The target is an odorant binding protein from Phlebotomus.

Target sequence: MSKAVEKGVTYEQFLQNAKSLRKTCQPKHKVSDELADQLGKKNFPEDKNLKCYVKCFLEMAQTMKRGKINVEAAIRQIDILVPEHLRNDYKATVQACKDSFKGIKDNCEASYIFLKCSAEQNPSYEFP

Starting minibinder sequence: QILKPGEPATLTAPDGREYRLEIDDEAIRVYDAETGELVKELPEPDAEILSLSQVDDIVMLNLLSNGKYESFIFKLKKKN

Predicted structure:
């Protein structure tokens, strides 16, 4: 007897995964709850630890690595990590923002610029 | 349909220490490759790893187990 494989993650799992990444990356970079909460409010204060927290988060999600985006790899991760009804918004965002950090050498800064672009471009943007 | 990525994998922590990830039909297990000690056990039957990511000593596994999507995040540490 074969079972149908459920397509991708549910919205609840998506939120739980994001919270787990925050729980892991936030203390690693010594980011306060107040500062981390700013990202979900679409506020992007100039804080080095916060930028490196974002780098940790995006690298764990395989959106970015070493300040770069492999668009094909990022698209594959969206199919795994983003619920089906949000995927088009996230994929369009990668395409729209893939060059937003062009010329930036600092990997934490590059990741932060990408996320800031994502907050502007993605109608389904959430960052718990 | 997701294919099972059924090979053991080696994970390397920032200090150069190696860990071995193994999958069988009952669990995913991570061992310290030098001592053989069990570091992490995920009792996930029939697991297929969809993706694995690592930042420093932190590992994220995204897997399918019994037709259900599961994600696990853990650190590479000796189990004591």
């Amino acid at each position: 007897m074969s079972k149908a494989v459920e397509k991708g993650v549910t919205y609840e799992q998506f939120l739980q995964n994001a919270k787990s990444l925050r729980k892991t990356c936030q203390p690693k970079h010594k980011v306060s709850d107040e500062l981390a909460d700013q990202l979900g409010k679409k506020n992007f204060p100039e804080d080095k630890n916060l930028k490196c927290y974002v780098k940790c988060f995006l690298e764990m999600a395989q959106t970015m690595k070493r300040g770069k985006i492999n668009v094909e790899a990022a698209i594959r991760q969206i199919d795994i990590l983003v619920p089906e009804h949000l995927r088009n918004d996230y994929k369009a965002t990668v395409q729209a923002c893939k060059d937003s950090f062009k010329g930036i050498k600092d990997n934490c800064e590059a990741s932060y610029i990408f996320l800031k672009c994502s907050a502007e471009q993605n109608p389904s943007y959430e960052f718990p | 349909q997701i294919l099972k990525p059924g090979e053991p994998a080696t994970l390397t922590a920032p200090d150069g220490r190696e860990y071995r990830l193994e999958i069988d039909d009952e669990a995913i297990r991570v061992y310290d490759a030098e001592t053989g000690e069990l570091v992490k056990e995920l009792p996930e039957p029939d697991a297929e790893i969809l993706s694995l990511s690592q930042v420093d000593d932190i590992v994220m596994l995204n897997l399918l187990s019994n037709g259900k999507y599961e994600s696990f995040i853990f650190k590479l540490k000796k189990k004591n």

All structures and binding outcomes here are computed predictions, with no experiments behind them.

The first design makes two edits to the binder, Q1S and L52E, and is predicted to bind more weakly than the starting sequence. Binder Q1 lies in a loop with no regular hold on the target, while L52, on strand 5, makes a backbone hydrogen bond to target Q62. After the edits, the binder cannot be placed reliably against the target. A new charge on an interface strand is the likelier culprit, but the two effects cannot be separated. The starting sequence remains the current lead.

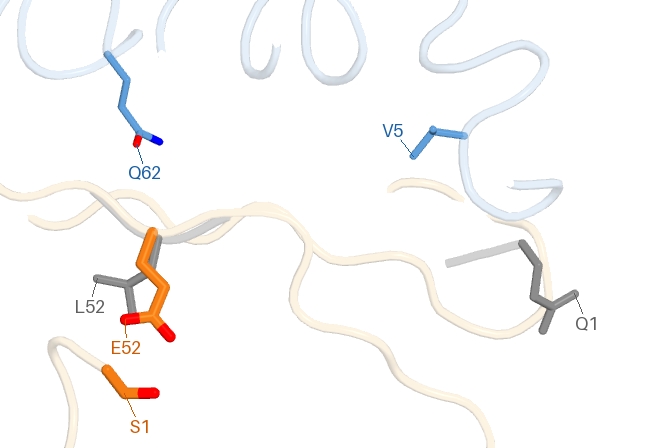
The binder edits L52E and Q1S with target V5 and Q62, showing old side chains in gray, new ones in orange and target residues in blue. Each close-up shows one of several predicted models, with close polar atoms joined by dashes; only those that persist from model to model count as bonds in the text.

Pairing L52F with N62E is also predicted to impair binding. The phenylalanine only grazes target Q62, and the backbone hydrogen bond is gone. On strand 6, the glutamate rests against target I80 and L81 as the asparagine did, which puts a charge beside hydrophobic side chains. Binder S71 also loses its hydrogen bond to target N17. Either edit could be responsible, and neither is kept.

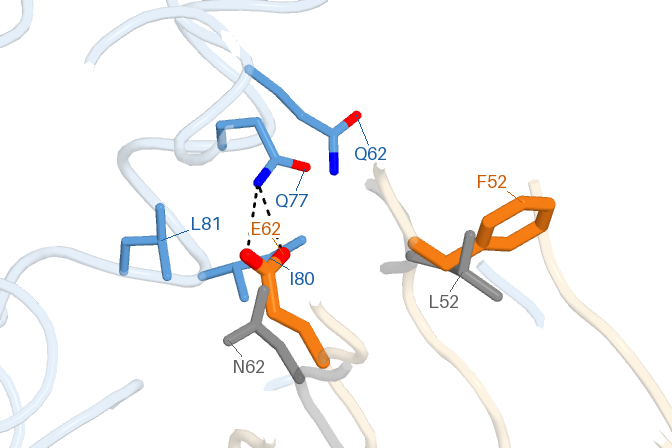
Binder edits N62E and L52F, with target Q62, Q77, I80 and L81.

A design carrying V55N and Y69F is expected to be a weaker binder. On strand 5, valine lay against target E59 and M60; asparagine keeps the M60 contact and hydrogen bonds to target K28 and E59. On strand 7, phenylalanine still meets target V9 and adds G8, but lacks the tyrosine's backbone hydrogen bond to target Q13. That loss may outweigh the new polar contacts, though the pairing leaves the cause open.

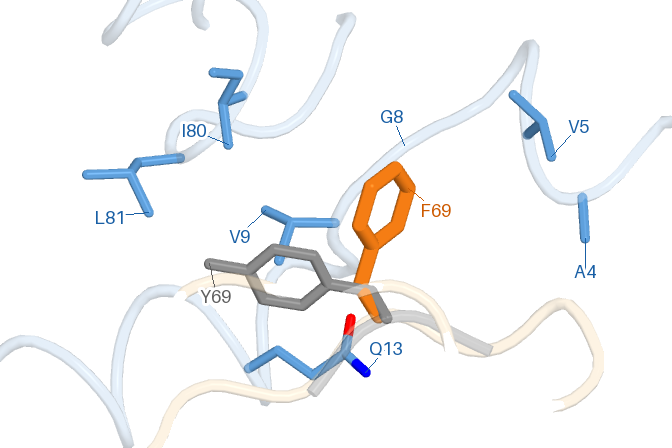
The binder's Y69F edit, with target residues including G8, V9 and Q13.

S53G, on its own, is predicted to improve binding. The serine on strand 5 hydrogen bonded to the backbone of target M60 and sat against M60 and Q62, whereas glycine hardly reaches either. Elsewhere, binder Y69 picks up target E6, and binder I73 loses touch with target T24. These contacts do not readily explain the gain; perhaps removing the side chain lets the strand settle more comfortably. This design becomes the current lead.

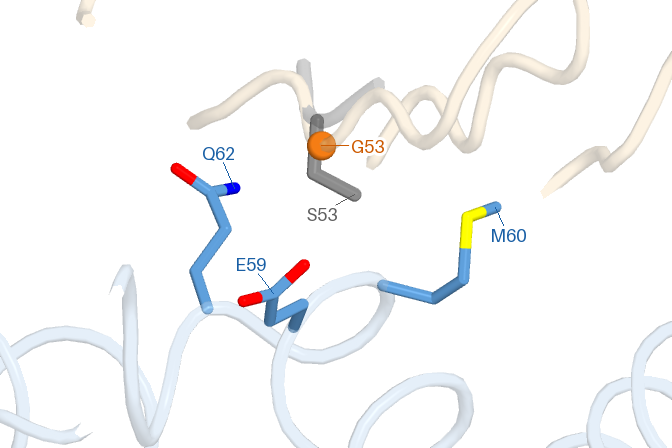
S53G on the binder, beside target E59, M60 and Q62.

Adding I58D is predicted to strengthen binding. The isoleucine on strand 6 touched target T24 and M60. Aspartate preserves those contacts and also reaches target K28, forming a salt bridge. Binder I73 gains contact with target M60, while binder K75 ends up near the similarly charged target K28. An acid plausibly suits this spot because it can pair with the lysine while still lying against its neighbours. The current lead now carries S53G and I58D.

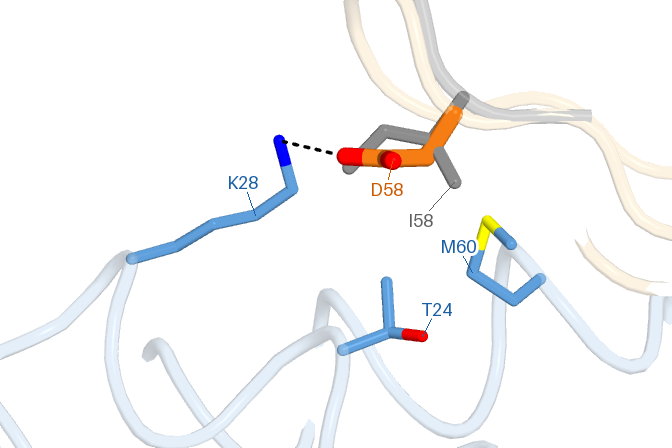
I58D on the binder, with target T24, K28 and M60.

With I73V, the prediction is for weaker binding. Isoleucine at this strand 7 position spans target S20, L21, T24 and M60, but valine reaches only T24. The two side chains differ by just one carbon, and that extra length appears to be what covers this helical surface. The isoleucine stays.

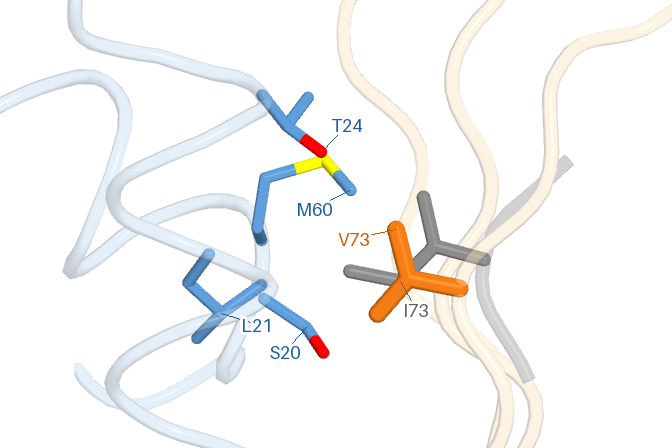
The binder edit I73V and target S20, L21, T24 and M60.

The Y69W design is expected to bind less well than the current lead. Tryptophan retains the tyrosine's contacts with target G8 and V9 and its backbone hydrogen bond to Q13, and extends to target I80. Farther along the strand, however, binder I73 parts from target M60. The larger ring may gain its new contact by disturbing the fit nearby, and it is not carried forward.

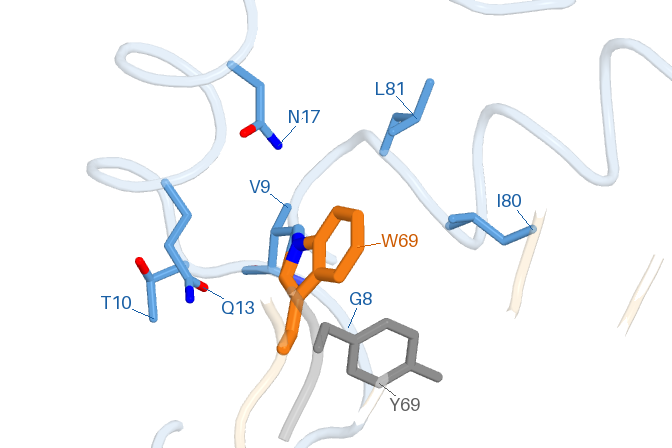
Y69W on the binder, among target residues including G8, V9, Q13 and I80.

Together, D25K and L52I are predicted to improve binding. Binder position 25 is in a loop that makes no consistent contact with the target before or after, and I52 forms the same backbone hydrogen bond to target Q62 as L52 did. The contacts therefore offer no explanation. Isoleucine's branched side chain favors a strand conformation and might steady strand 5, but the charge reversal could also matter. Both edits join S53G and I58D in the current lead.

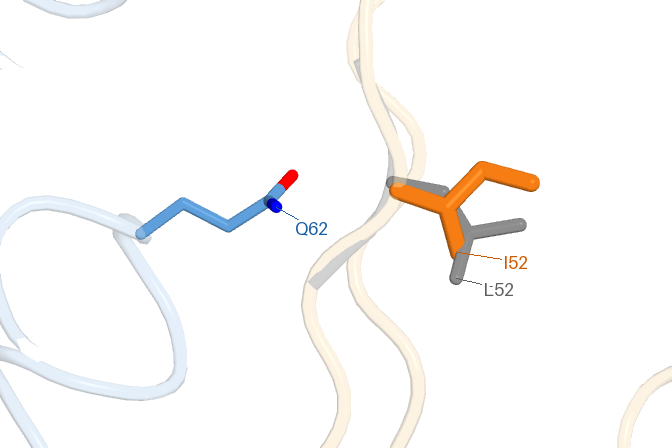
The binder's L52I edit next to target Q62.

D56N is predicted to weaken binding. The aspartate, in the binder loop between strands 5 and 6, formed a salt bridge with target K28. Asparagine only brushes that lysine, and binder D58 no longer nestles against it either. Since asparagine is nearly the same size as aspartate, the missing negative charge is the natural explanation.

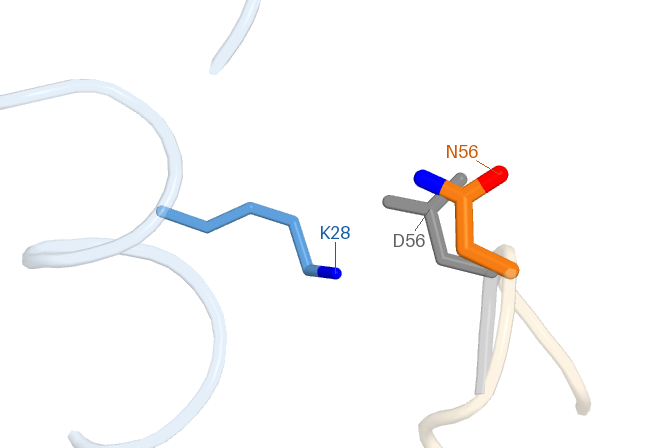
D56N on the binder, alongside target K28.

V55S leaves predicted binding about the same. Like valine, serine sits against target C56, E59 and M60, and it adds a hydrogen bond to E59 and a backbone hydrogen bond to target K28. Other contacts shuffle: binder M60 moves from target M60 to N17, binder N62 moves from target I80 to L81, binder Y69 hydrogen bonds to target N17, and binder D58 fits less closely against target K28. The gains and losses seem to cancel, and the current lead keeps its valine.

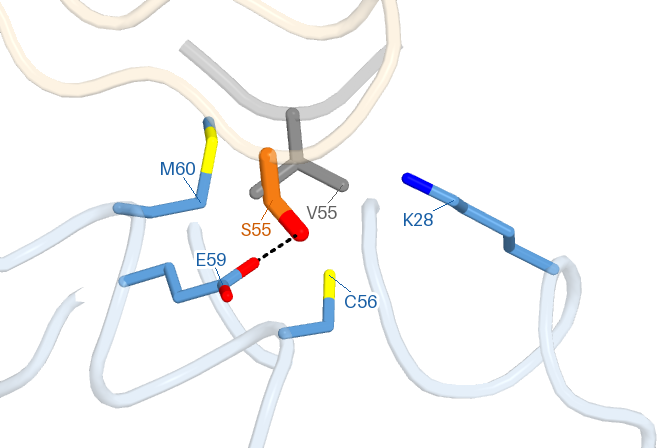
V55S on the binder, with target K28, C56, E59 and M60.

The L50E edit yields what is expected to be a weaker binder. Both leucine and glutamate lie against target I80 from strand 5, so the contact survives while its chemistry changes. A carboxylate pressed against isoleucine probably gives up some of its surrounding water with no polar partner in return, a cost that leucine does not pay.

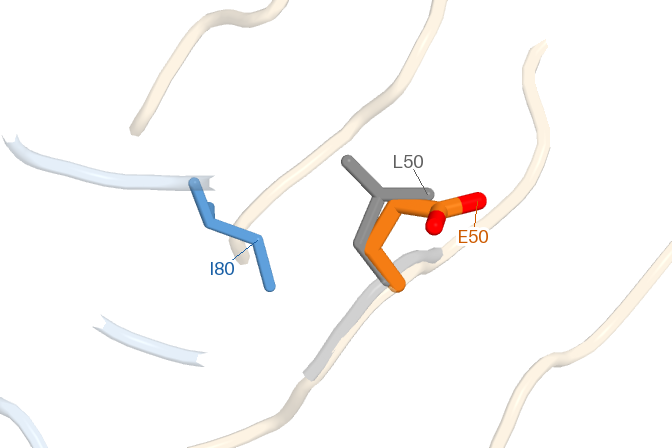
The binder edit L50E beside target I80.

Combining R17S and L42F makes no appreciable difference to predicted binding. These binder positions, on strands 2 and 4, do not engage the target with either the old or the new side chains. Binder K68 gains a contact with target E6, without evident benefit, and neither edit is adopted.

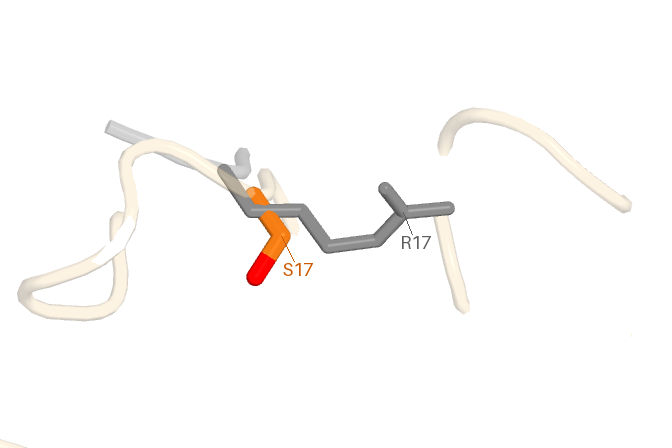
R17S on the binder, with no target residue near enough to draw.

The K77E design is expected to bind about as well as the current lead. This binder loop position has no lasting contact with the target as either lysine or glutamate, which is probably why reversing its charge matters so little. The lysine is retained.

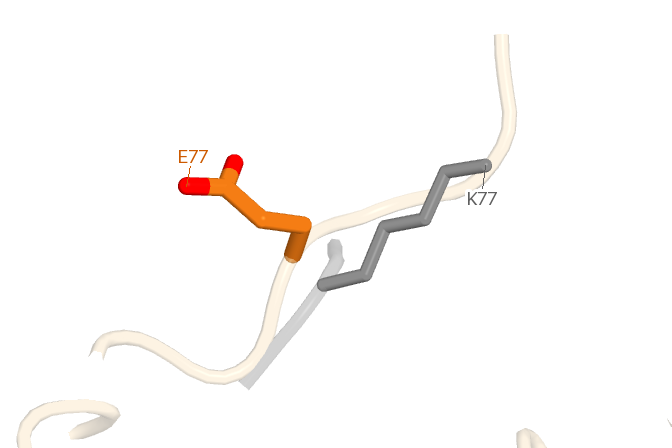
The binder's K77E edit, too far from the target for any of its residues to appear.

With D56E, predicted binding holds level. Glutamate maintains the salt bridge to target K28, and neighbouring binder D57 now pairs with that lysine too. Set beside D56N, this suggests that the loop position needs a negative charge more than a particular side chain length. The current lead keeps D56.

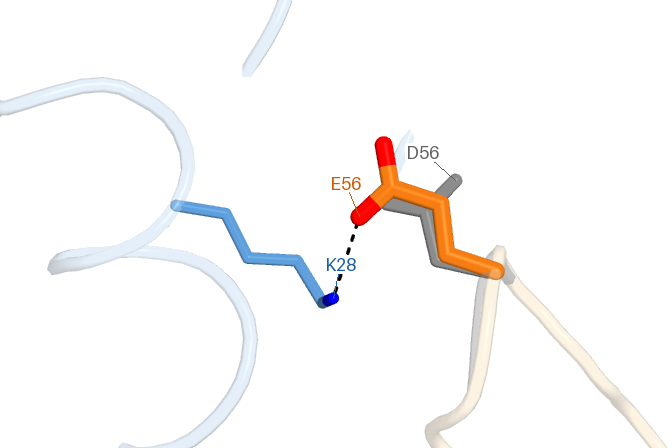
D56E on the binder, shown with target K28.

R17S alone leaves predicted binding essentially unchanged. Position 17 again stays clear of the interface, and binder K68 again meets target E6. That contact evidently does not require L42F, and it brings no clear advantage here either, so the edit is set aside.

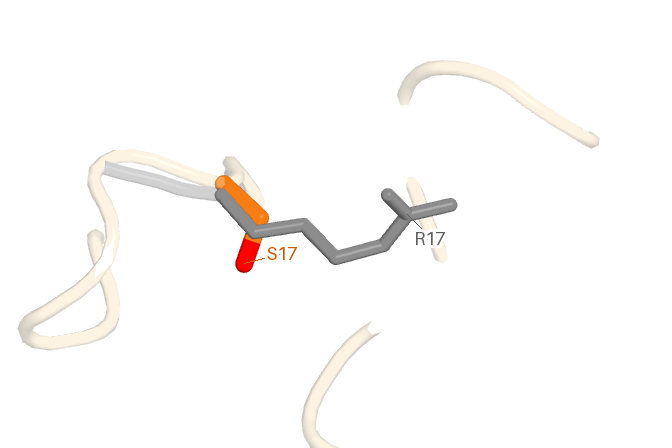
The binder edit R17S, with no target residues within drawing range.

V55K is predicted to weaken binding sharply. The lysine keeps valine's contacts with target C56 and M60 and forms a salt bridge with target E59, but it also comes close to the target's own K55. Binder I73 loses target T24 as well. Because serine was tolerated here, polarity alone is unlikely to be the problem. Repulsion between the lysines, perhaps with the difficulty of fitting a long side chain, seems to outweigh the salt bridge.

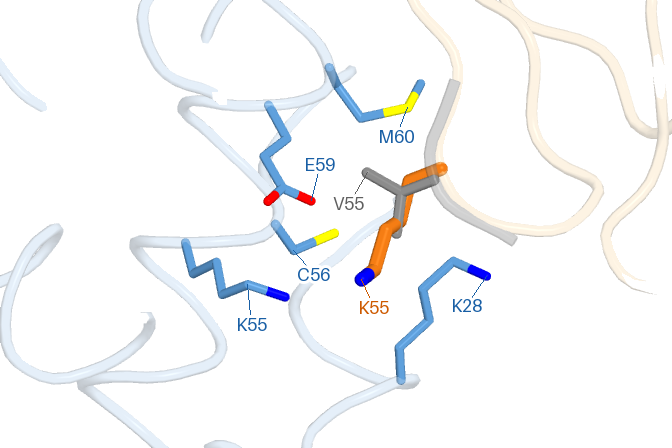
The binder's V55K edit, with the target's K28, K55, C56, E59 and M60.

N62R is predicted to impair binding. Asparagine lay against target I80, whereas arginine shifts to target L81 and hydrogen bonds to the backbone of target A61. Binder L50 gains target L81 and binder M60 gains target N17, but binder S51 loses its hydrogen bond to target Q77, and binder M60 and I73 both come away from target M60. Accommodating the long, charged side chain appears to unsettle the middle of the interface, and the asparagine stays.

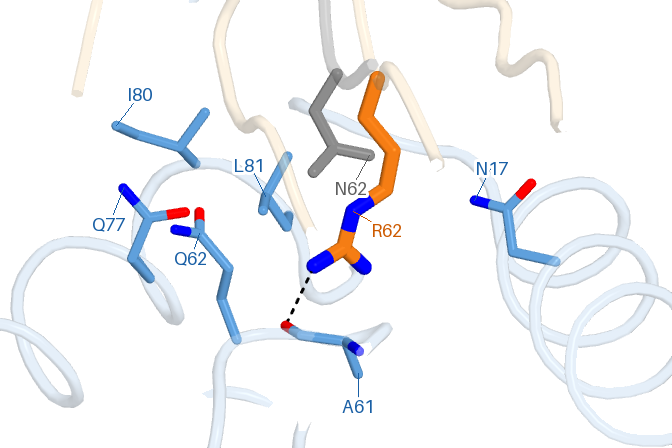
N62R on the binder, with target residues including A61, Q77, I80 and L81.

The best design overall carries D25K, L52I, S53G and I58D. It is expected to be a far stronger binder than the starting sequence, and its interface is predicted with confidence.

Final sequence: QILKPGEPATLTAPDGREYRLEIDKEAIRVYDAETGELVKELPEPDAEILSIGQVDDDVMLNLLSNGKYESFIFKLKKKN

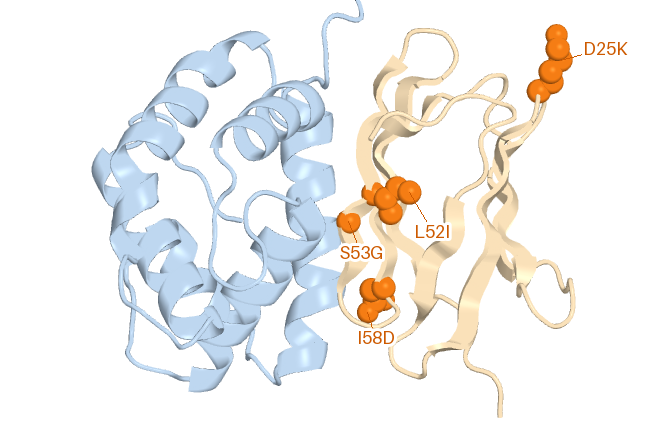
The whole final complex, with the target in pale blue, the binder in pale orange and side chains that differ from the start as orange spheres.

The predictions favor a binder that lays strands 5, 6 and 7 across a largely helical face of this target. Hydrophobic side chains supply much of the fit: binder L50 against target I80, binder M60 against target L21 and M60, and binder I73 across target S20, L21, T24 and M60. Tyrosine is the preferred residue among those tried at binder position 69, beside target G8 and V9. Hydrogen bonds link binder S51 to target Q77, S71 to target N17 and N66 to target K3, with backbone bonds from I52 to target Q62 and from Y69 to target Q13.

Around target K28, the predictions favor negative charge: aspartate at binder position 58 and either acid at 56. They also favor compact side chains, with glycine at 53, valine or serine at 55, and asparagine over arginine at 62. Isoleucine fits at 52, although its contribution cannot be separated from that of D25K.

The binder edits to avoid are lysine at 55 above all, followed by glutamate at 50, a neutral amide at 56, arginine at 62, tryptophan at 69 and the shorter valine at 73. Several of these add a contact and still weaken predicted binding, so each new interaction has to be weighed against the nearby charges and the contacts it displaces.